# Building a binder for a greasy, aromatic helical face with arginines at its edge

The target is a DUF3703 domain-containing protein from Pseudomonadota. The site is mostly helical and crowded with Trp, Phe and Leu, with a few arginines and a short loop alongside. A binder has to cover that greasy surface, yet also satisfy the polar groups scattered through it. The question at each position is which of those two jobs the side chain is doing.

Nothing here was measured: the structures are predicted, and the binding labels come from computed judgments of those predicted interfaces.

Target sequence: MTMALQQAFAAELDAARDNWRQGRLDAAFTHLENAHVLGQRRLGWHFHVHLWMLRVGWVKRDSREVLGQLWRLFLTPFGHLTGRLPIGNTGGANVSAFKPMPVRKELEEVLREHSPLDR

The starting binder is an 85-residue miniprotein that meets the target with a β-sheet and one long helix.

Starting binder: DLEGAKIIEATLSNGDNYLRQRFDRDKKTVEPEQYVDGEVESFEADFDDSNEKEVLEIFAAAVVILMEAAKKPLEDVEVKIKFEP

In silico complex, binder last:
């Protein structure tokens, strides 16, 4: 069922945007990392998260994050075309774009039953 | 128009660091490459005639994002885009 996944993704994005508006850029980015894990298997959501990560990196004047997010925006559609999606990756420039990472347990349930790639 | 090109290569650079994405119709590959602070990461995705139009559209969208990024004030950012018919 995609409704639970969509609600969890939207909640993380809403939290990221709220923290961003309050100037809490590191907290905003943490919520974007959660949103990345949740939305990684859907191309549109995956792109959207990286656009927000780019925006946060830009406001922070963090050129490494900006370059890293542009790199990930280029990779995202091709990861979906090839099926190379490193599950659990948080999406920040501080990790390799290709590295799978442990998924936190609260996110794992939402992801297991509702991935488009399981079709 | 991107549909006529055999090679499309977009490079965004900031000092010595760069991100380069290369679409090659003859090889049927997309080859993104990143060099940041001495570390190289690269990827090669293959495509075929059945999904070439989709791959090109996705690549074109990524190029647009690069062009938008180049309009914003970040020091020492340069974008180069190269087409080979």
């Amino acid at each position: 069922m995609t409704m639970a996944l969509q609600q969890a993704f939207a909640a993380e994005l809403d939290a990221a945007r709220d923290n961003w508006r309050q100037g809490r850029l590191d907290a905003a980015f943490t919520h974007l990392e959660n949103a990345h894990v949740l939305g990684q298997r859907r191309l549109g959501w995956h792109f959207h998260v990286h656009l927000w990560m780019l925006r946060v990196g830009w406001v922070k004047r963090d050129s490494r994050e900006v370059l890293g997010q542009l790199w990930r925006l280029f990779l995202t559609p091709f990861g979906h075309l090839t099926g190379r999606l490193p599950i659990g990756n948080t999406g920040g420039a501080n990790v390799s774009a290709f590295k799978p990472m442990p998924v936190r347990k609260e996110l794992e349930e939402v992801l297991r039953e509702h991935s488009p790639l399981d079709r | 128009d991107l549909e006529g090109a055999k090679i499309i290569e977009a490079t965004l650079s900031n000092g010595d660091n760069y991100l380069r994405q290369r679409f090659d119709r003859d090889k049927k590959t997309v080859e993104p490459e990143q060099y940041v602070d001495g570390e190289v990461e690269s990827f090669e995705a293959d495509f075929d005639d059945s999904n070439e139009k989709e791959v090109l559209e996705i690549f074109a969208a990524a190029v647009v994002i690069l062009m938008e990024a180049a309009k914003k004030p970040l020091e020492d950012v340069e974008v180069k885009i190269k087409f080979e018919p």

Each round mutates the working design, which changes only when a variant is predicted to beat it.

## Round 1: Glu33Arg and Leu74Glu

Variant Glu33Arg plus Leu74Glu, scored against the target: a predicted loss in affinity. The working design stays as it was. Binder Glu33, on a strand, only grazes target Trp71, while Leu74, in the loop after the helix, sits against target Trp58 and Val66. Neither replacement gets a reliable placement in the model. A charged Glu is probably a poor substitute for Leu beside two nonpolar residues, though the pair can't be separated.

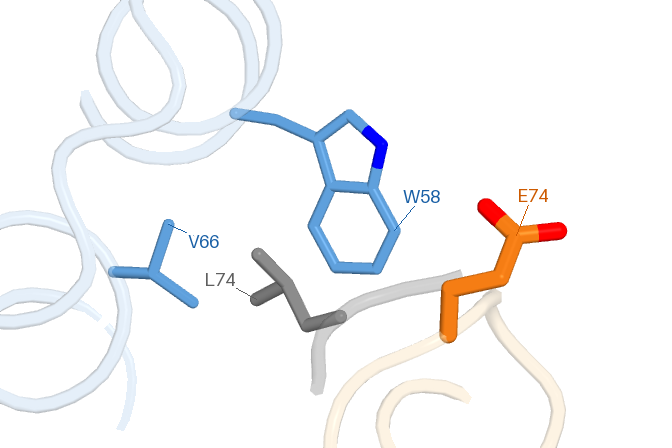
Close-up of Leu74Glu near target Trp58 and Val66, with the old side chain in gray, the new one in orange and the target's residues in blue. Only one of the repeated predictions is pictured each time, with dashes for its possible hydrogen bonds; the text follows the consensus of the predictions, so the two can differ.

## Round 2: Phe59Gln and Pro73Phe

In terms of binding the target, Phe59Gln with Pro73Phe presumably makes the binder inferior to the running best, so neither is kept. Both positions are on the binder's helix and have only light contacts: Phe59 with target Phe78, Pro73 with target Trp58 and Arg61. The model can't place either new side chain with confidence. Those slight contacts don't explain the loss, or say which mutation matters more.

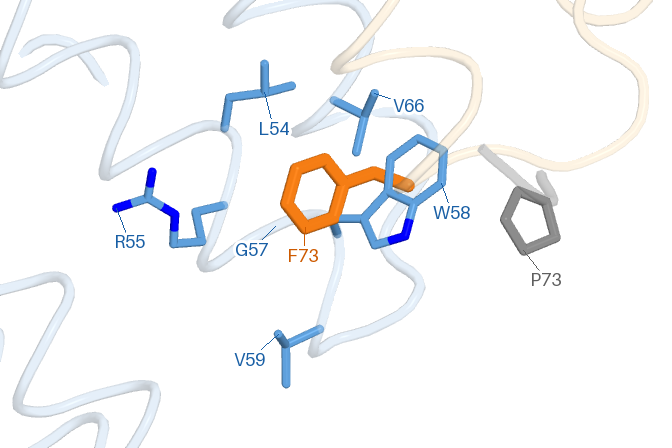
Close-up of Pro73Phe, the variant laid onto the earlier design's pose, with target Leu54, Trp58 and Val66 among the residues drawn.

## Round 3: Gln34Phe and Lys72Ile

The interface with the target after Gln34Phe and Lys72Ile is plausibly less stable, and the working design is unchanged. Gln34, on a strand, lies against target Trp71; Lys72, near the end of the helix, lies against target Trp58. Both mutations swap a polar side chain for a greasy one beside a tryptophan, which sounds reasonable on paper. Neither newcomer settles into a dependable position, and the contacts don't tell us why.

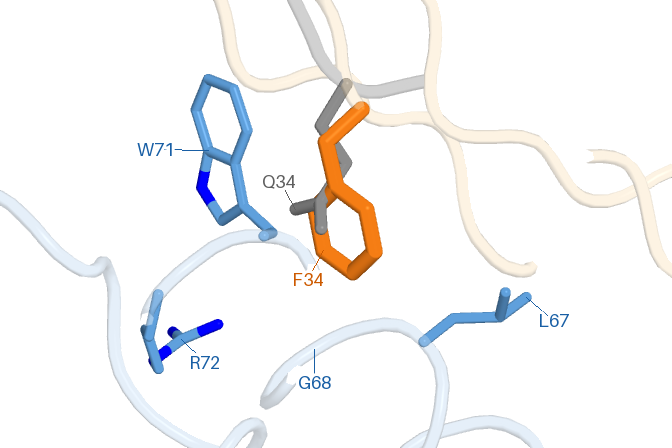
Close-up of Gln34Phe with target Leu67, Gly68, Trp71 and Arg72.

## Round 4: Lys6Asp and Ala10Val

Variant Lys6Asp plus Ala10Val, scored against the target: a predicted loss in affinity. Both are dropped. These residues are on the binder's first strand, and neither has a lasting contact with the target beforehand. The replacements have no trustworthy placement either. One mutation reverses a charge and the other adds a little bulk, but the contacts give no reason for the result.

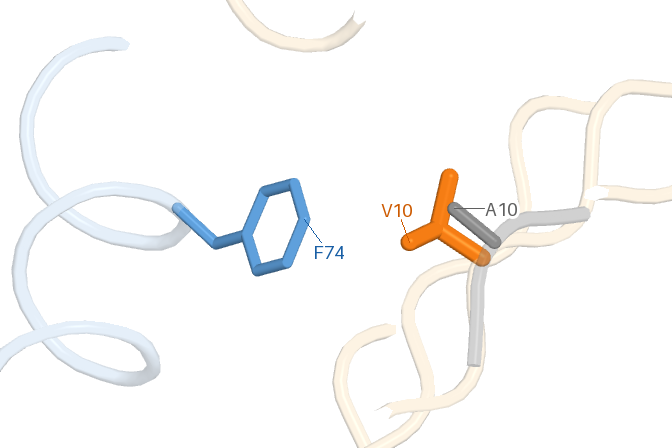
Close-up of Ala10Val, the variant laid onto the earlier design's pose, with target Phe74.

## Round 5: Phe43Gly and Ala69Ile

In terms of binding the target, Phe43Gly with Ala69Ile presumably makes the binder inferior to the running best, which carries on unaltered. Strand residue Phe43 covers target Leu75, Thr82, Arg84 and Phe98; helix residue Ala69 touches target Leu70. After the change, neither position is modelled with confidence. Gly has no side chain to replace the broad Phe contact, a likely part of the problem, but Ala69Ile may contribute too.

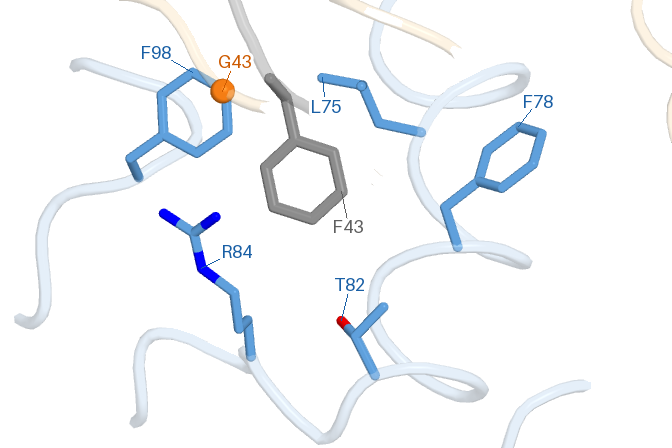
Close-up of Phe43Gly with target Leu75, Phe78, Thr82, Arg84 and Phe98.

## Round 6: Leu19Tyr

The interface with the target after Leu19Tyr is plausibly about as stable as before, so the working design keeps Leu. Leu19, on the second strand, packs against target Leu70, Trp71 and Phe74. Tyr19 rests on target Leu67 and Trp71 instead. Elsewhere, binder Ala10, Gln21 and Pro32 pick up contacts, while Gln34 loses its contact with Trp71 and Glu41 loses a hydrogen bond to it. Tyr is large and aromatic enough to stay on this surface, and the gains and losses may roughly cancel.

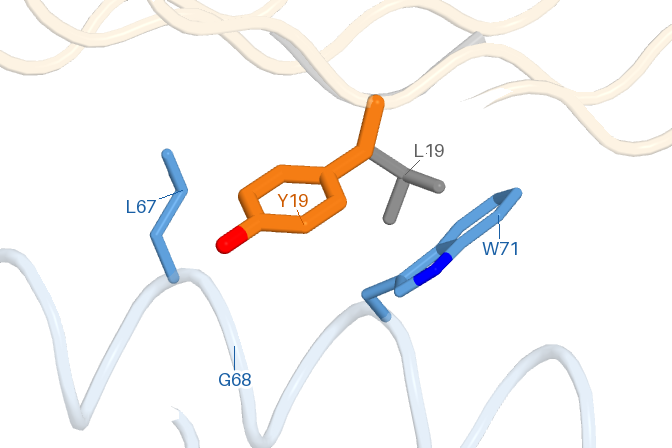
Close-up of Leu19Tyr, the old binder laid onto the new pose, with target Leu67, Gly68 and Trp71.

## Round 7: Gln21Ile

Variant Gln21Ile, scored against the target: essentially no predicted change in affinity. The mutation is not carried forward. Gln21 is also on the second strand, where it lies against target Phe74. Ile21 has no confident position in the model, so the contacts can't show how the balance is kept.

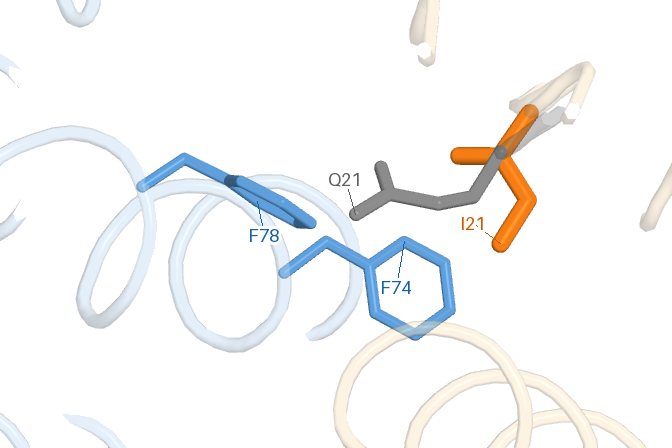
Close-up of Gln21Ile with target Phe74 and Phe78.

## Round 8: Pro73Leu

In terms of binding the target, Pro73Leu presumably makes the binder superior to the running best, and it joins the working design. Pro73 had only brushed target Trp58 and Arg61 from the end of the helix. Leu73 packs against target Leu54, Trp58 and Val66. A few contacts disappear elsewhere, including that of binder Ala69 with Leu70, while binder Val30 and Pro32 reach Phe74. The likeliest reason for the gain is a flexible, greasy side chain meeting a greasy patch.

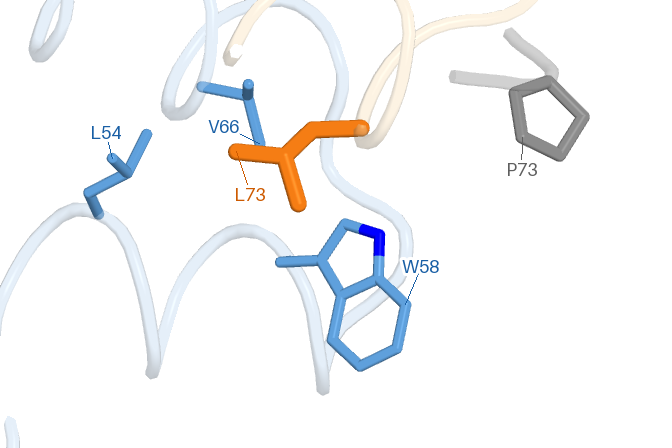
Close-up of Pro73Leu, the old binder laid onto the new pose, with target Leu54, Trp58 and Val66.

## Round 9: Glu41Ser

The interface with the target after Glu41Ser is plausibly far less stable, and Glu41 stays. This strand residue hydrogen-bonds to target Trp71 and Ser96, and its side chain also bonds to the backbone of Ala97. It packs on Ser96 and Phe98 as well. Ser41 has no reliable pose. Ser is polar but shorter and uncharged, so it probably can't stand in for Glu across so many partners.

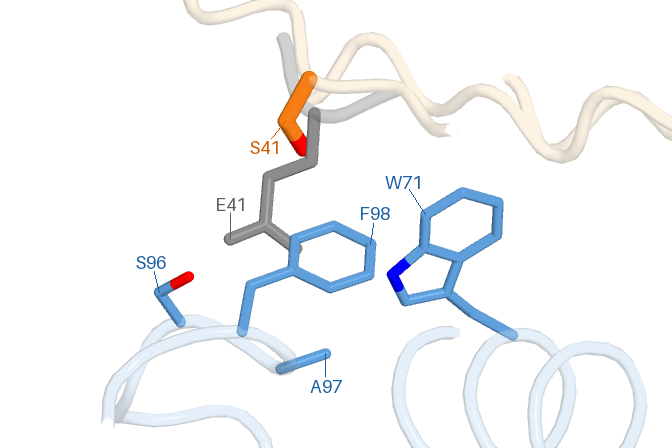
Close-up of Glu41Ser, the variant laid onto the earlier design's pose, with target Trp71, Ser96, Ala97 and Phe98.

## Round 10: Pro32Ala and Glu39Asp

Variant Pro32Ala plus Glu39Asp, scored against the target: a large predicted gain in affinity. Both mutations enter the working design. On the third strand, Ala32 keeps the contacts with target Trp71 and Phe74 but gives up Leu75. On the fourth, Glu39 had no steady partner, whereas Asp39 forms a salt bridge with target Arg64. That pairing of opposite charges may well help, but the two mutations arrived together and the credit can't be divided.

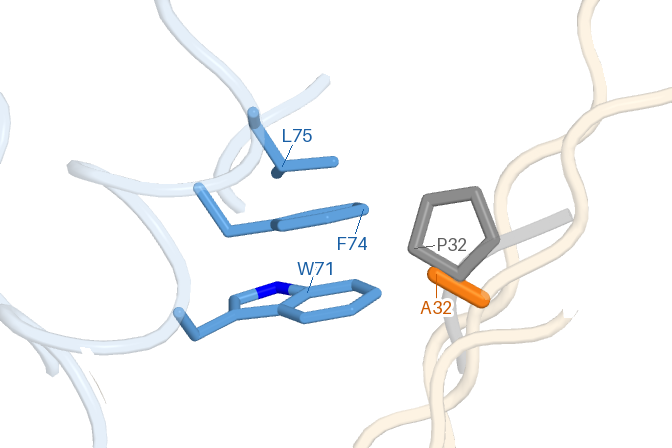
Close-up of Pro32Ala with target Trp71, Phe74 and Leu75.

## Round 11: Asn14Leu and Ala32Gly

In terms of binding the target, Asn14Leu with Ala32Gly presumably makes the binder on par with the running best, so Asn14 and Ala32 remain. Asn14, on the first strand, touches target Leu67, and Leu14 does the same. Gly32 retains only faint contact with Trp71 and Phe74, where Ala32 had packed. One contact is kept and another thinned, with little predicted effect overall.

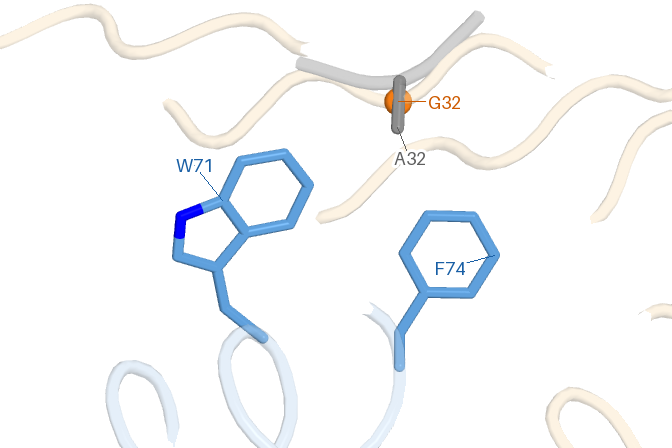
Close-up of Ala32Gly with target Trp71 and Phe74.

## Round 12: Asn14Glu and Ile58Thr

The interface with the target after Asn14Glu and Ile58Thr is plausibly about as stable as before, and neither mutation is adopted. Glu14 makes only light contact with target Ser63 and Leu67. On the helix, Thr58 holds on to the contacts Ile58 had with target Pro77 and Phe78 and adds Leu81, which binder Glu54 now reaches too. Thr still offers a methyl group to this patch, which may be why the change is tolerated.

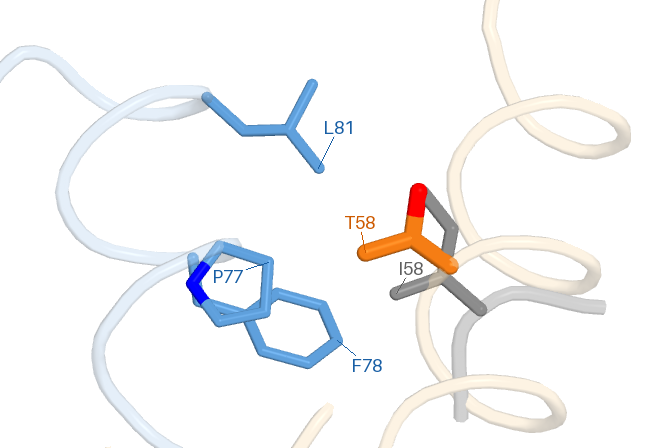
Close-up of Ile58Thr with target Pro77, Phe78 and Leu81.

## Round 13: Glu41Thr

Variant Glu41Thr, scored against the target: a predicted loss in affinity. Glu41 stays in the working design. Thr41 still packs on target Trp71, but the hydrogen bonds to Trp71, Ser96 and the backbone of Ala97 are gone, along with the packing on Ser96 and Phe98. Touching the tryptophan is apparently not enough without Glu's polar contacts.

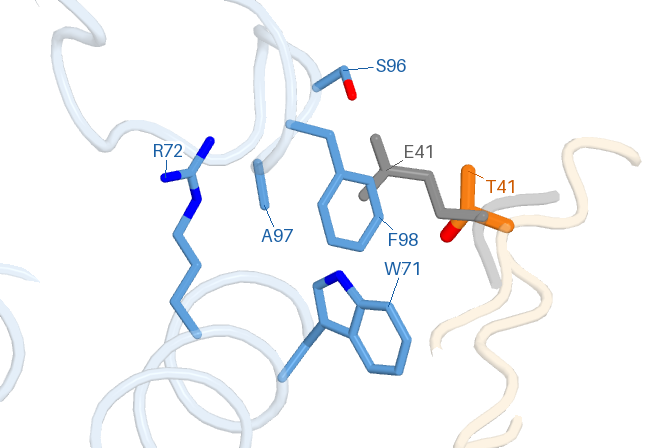
Close-up of Glu41Thr with target Trp71, Arg72, Ser96, Ala97 and Phe98.

## Round 14: Glu41Lys

In terms of binding the target, Glu41Lys presumably makes the binder far inferior to the running best, and it is rejected. Lys41, like Thr41, keeps only the packing on target Trp71 and loses every hydrogen bond. Lys is long enough to reach but carries the opposite charge, so length alone probably doesn't replace Glu here.

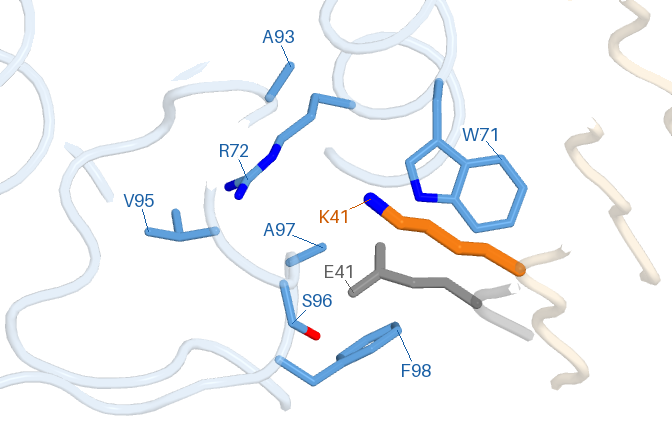
Close-up of Glu41Lys with target Trp71, Ser96, Ala97 and Phe98 among the residues drawn.

## Round 15: Glu41Ile and Ser42Ala

The interface with the target after Glu41Ile and Ser42Ala is plausibly much less stable, so the working design holds. Ser42, next along the strand, had only light contact with target Trp71 and Phe98. Neither new side chain is placed with confidence. Ile can't form side-chain hydrogen bonds, which probably hurts at position 41, though Ser42Ala may add to the loss.

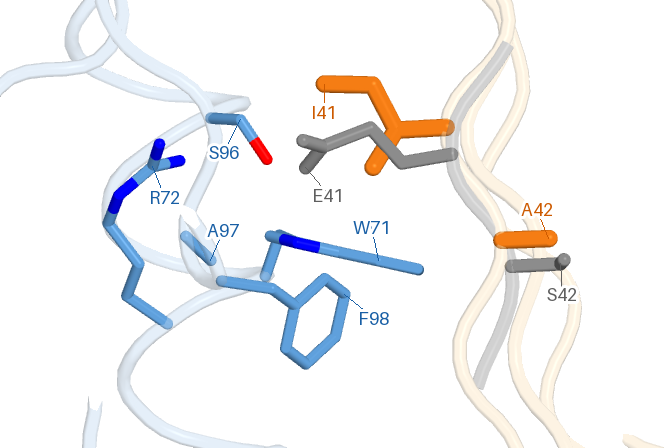
Close-up of Glu41Ile and Ser42Ala with target Trp71, Arg72, Ser96, Ala97 and Phe98.

## Round 16: Ala45Phe and Leu66Val

Variant Ala45Phe plus Leu66Val, scored against the target: a predicted gain in affinity. Both are carried forward. On the fourth strand, Ala45 had barely met target Thr82 and Arg84, while Phe45 packs on Leu81 and Thr82. On the helix, Val66 keeps Leu66's contact with target Leu70 and adds Phe74. Binder Gln34 also gains a hydrogen bond to the backbone of Leu67. Extra nonpolar contact is a plausible cause, but the two mutations' shares are unknown.

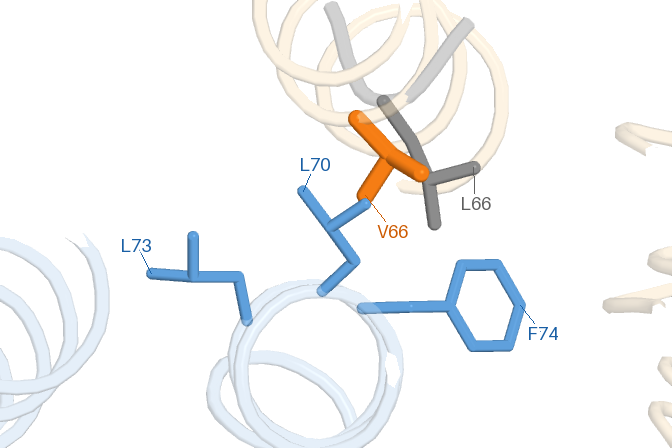
Close-up of Leu66Val with target Leu70, Leu73 and Phe74.

## Round 17: Leu12Phe and Ala62Val

In terms of binding the target, Leu12Phe with Ala62Val presumably makes the binder on par with the running best, and the working design is left alone. Phe12, on the first strand, loses Leu12's already light touch on target Leu67 and Leu70. On the helix, Val62 keeps Phe74 and adds Pro77. However, binder Val30 lets go of Phe78, and the hydrogen bond from Leu73's backbone to Trp58 vanishes. These changes may offset one another.

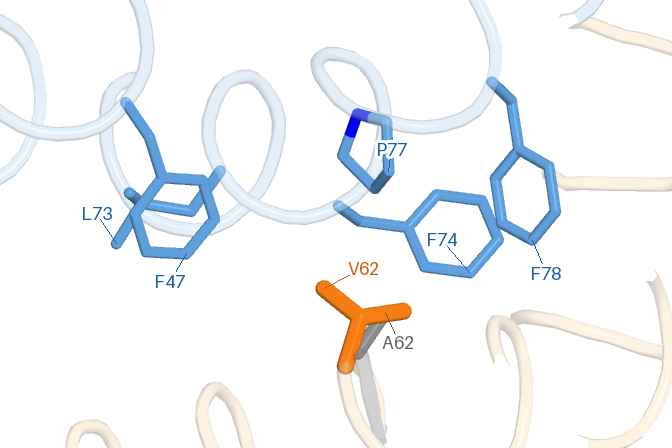
Close-up of Ala62Val with target Phe47, Leu73, Phe74, Pro77 and Phe78.

## The design that comes out on top

The best design overall is the one standing after Ala45Phe and Leu66Val. It combines them with Pro73Leu, Pro32Ala and Glu39Asp, and is predicted to bind far better than the starting binder.

Final binder: DLEGAKIIEATLSNGDNYLRQRFDRDKKTVEAEQYVDGDVESFEFDFDDSNEKEVLEIFAAAVVIVMEAAKKLLEDVEVKIKFEP

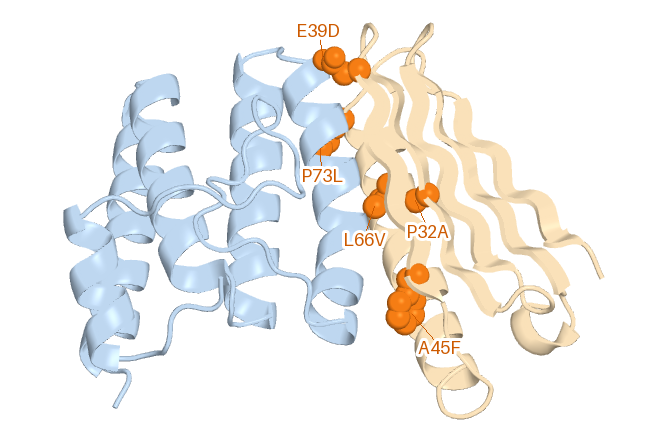
The whole final complex, with the target in pale blue, the binder in pale orange and the side chains that differ from the start as orange spheres.

## What this target wants from a binder

The predictions most clearly favor Glu at binder position 41, facing target Trp71, Ser96, Ala97 and Phe98. Ser, Thr and Lys all lose on their own, and Ile loses alongside Ser42Ala. Avoid giving up that acidic side chain, even for one that still packs on Trp71.

At position 73, the predictions favor Leu, which improves on Pro by itself and packs on target Leu54 and Trp58. Phe fared badly there, but only together with Phe59Gln. Next door, Leu74 is worth keeping nonpolar, since Glu appeared in a losing pair.

Other preferences are less certain because mutations came together. Asp39 offers a charge partner for target Arg64, and Ala32 sits well on Trp71 and Phe74; Gly32 did about as well alongside Asn14Leu. Phe45 and Val66 add nonpolar contact with the helices, and a large aromatic at position 43 looks safer than Gly.

Some positions look forgiving. Leu or Tyr at 19, and Gln or Ile at 21, come out about even. Position 14 accepts Asn, Leu or Glu, although the last two were tried only in pairs.

Overall, the predictions favor nonpolar side chains over the Trp, Phe and Leu surface, with acidic ones kept where they meet Arg64 and the Trp71–Ser96 region. More grease is not automatically better: Gln34Phe with Lys72Ile was predicted to lose, and Gln34 ends up bonded to the backbone of Leu67.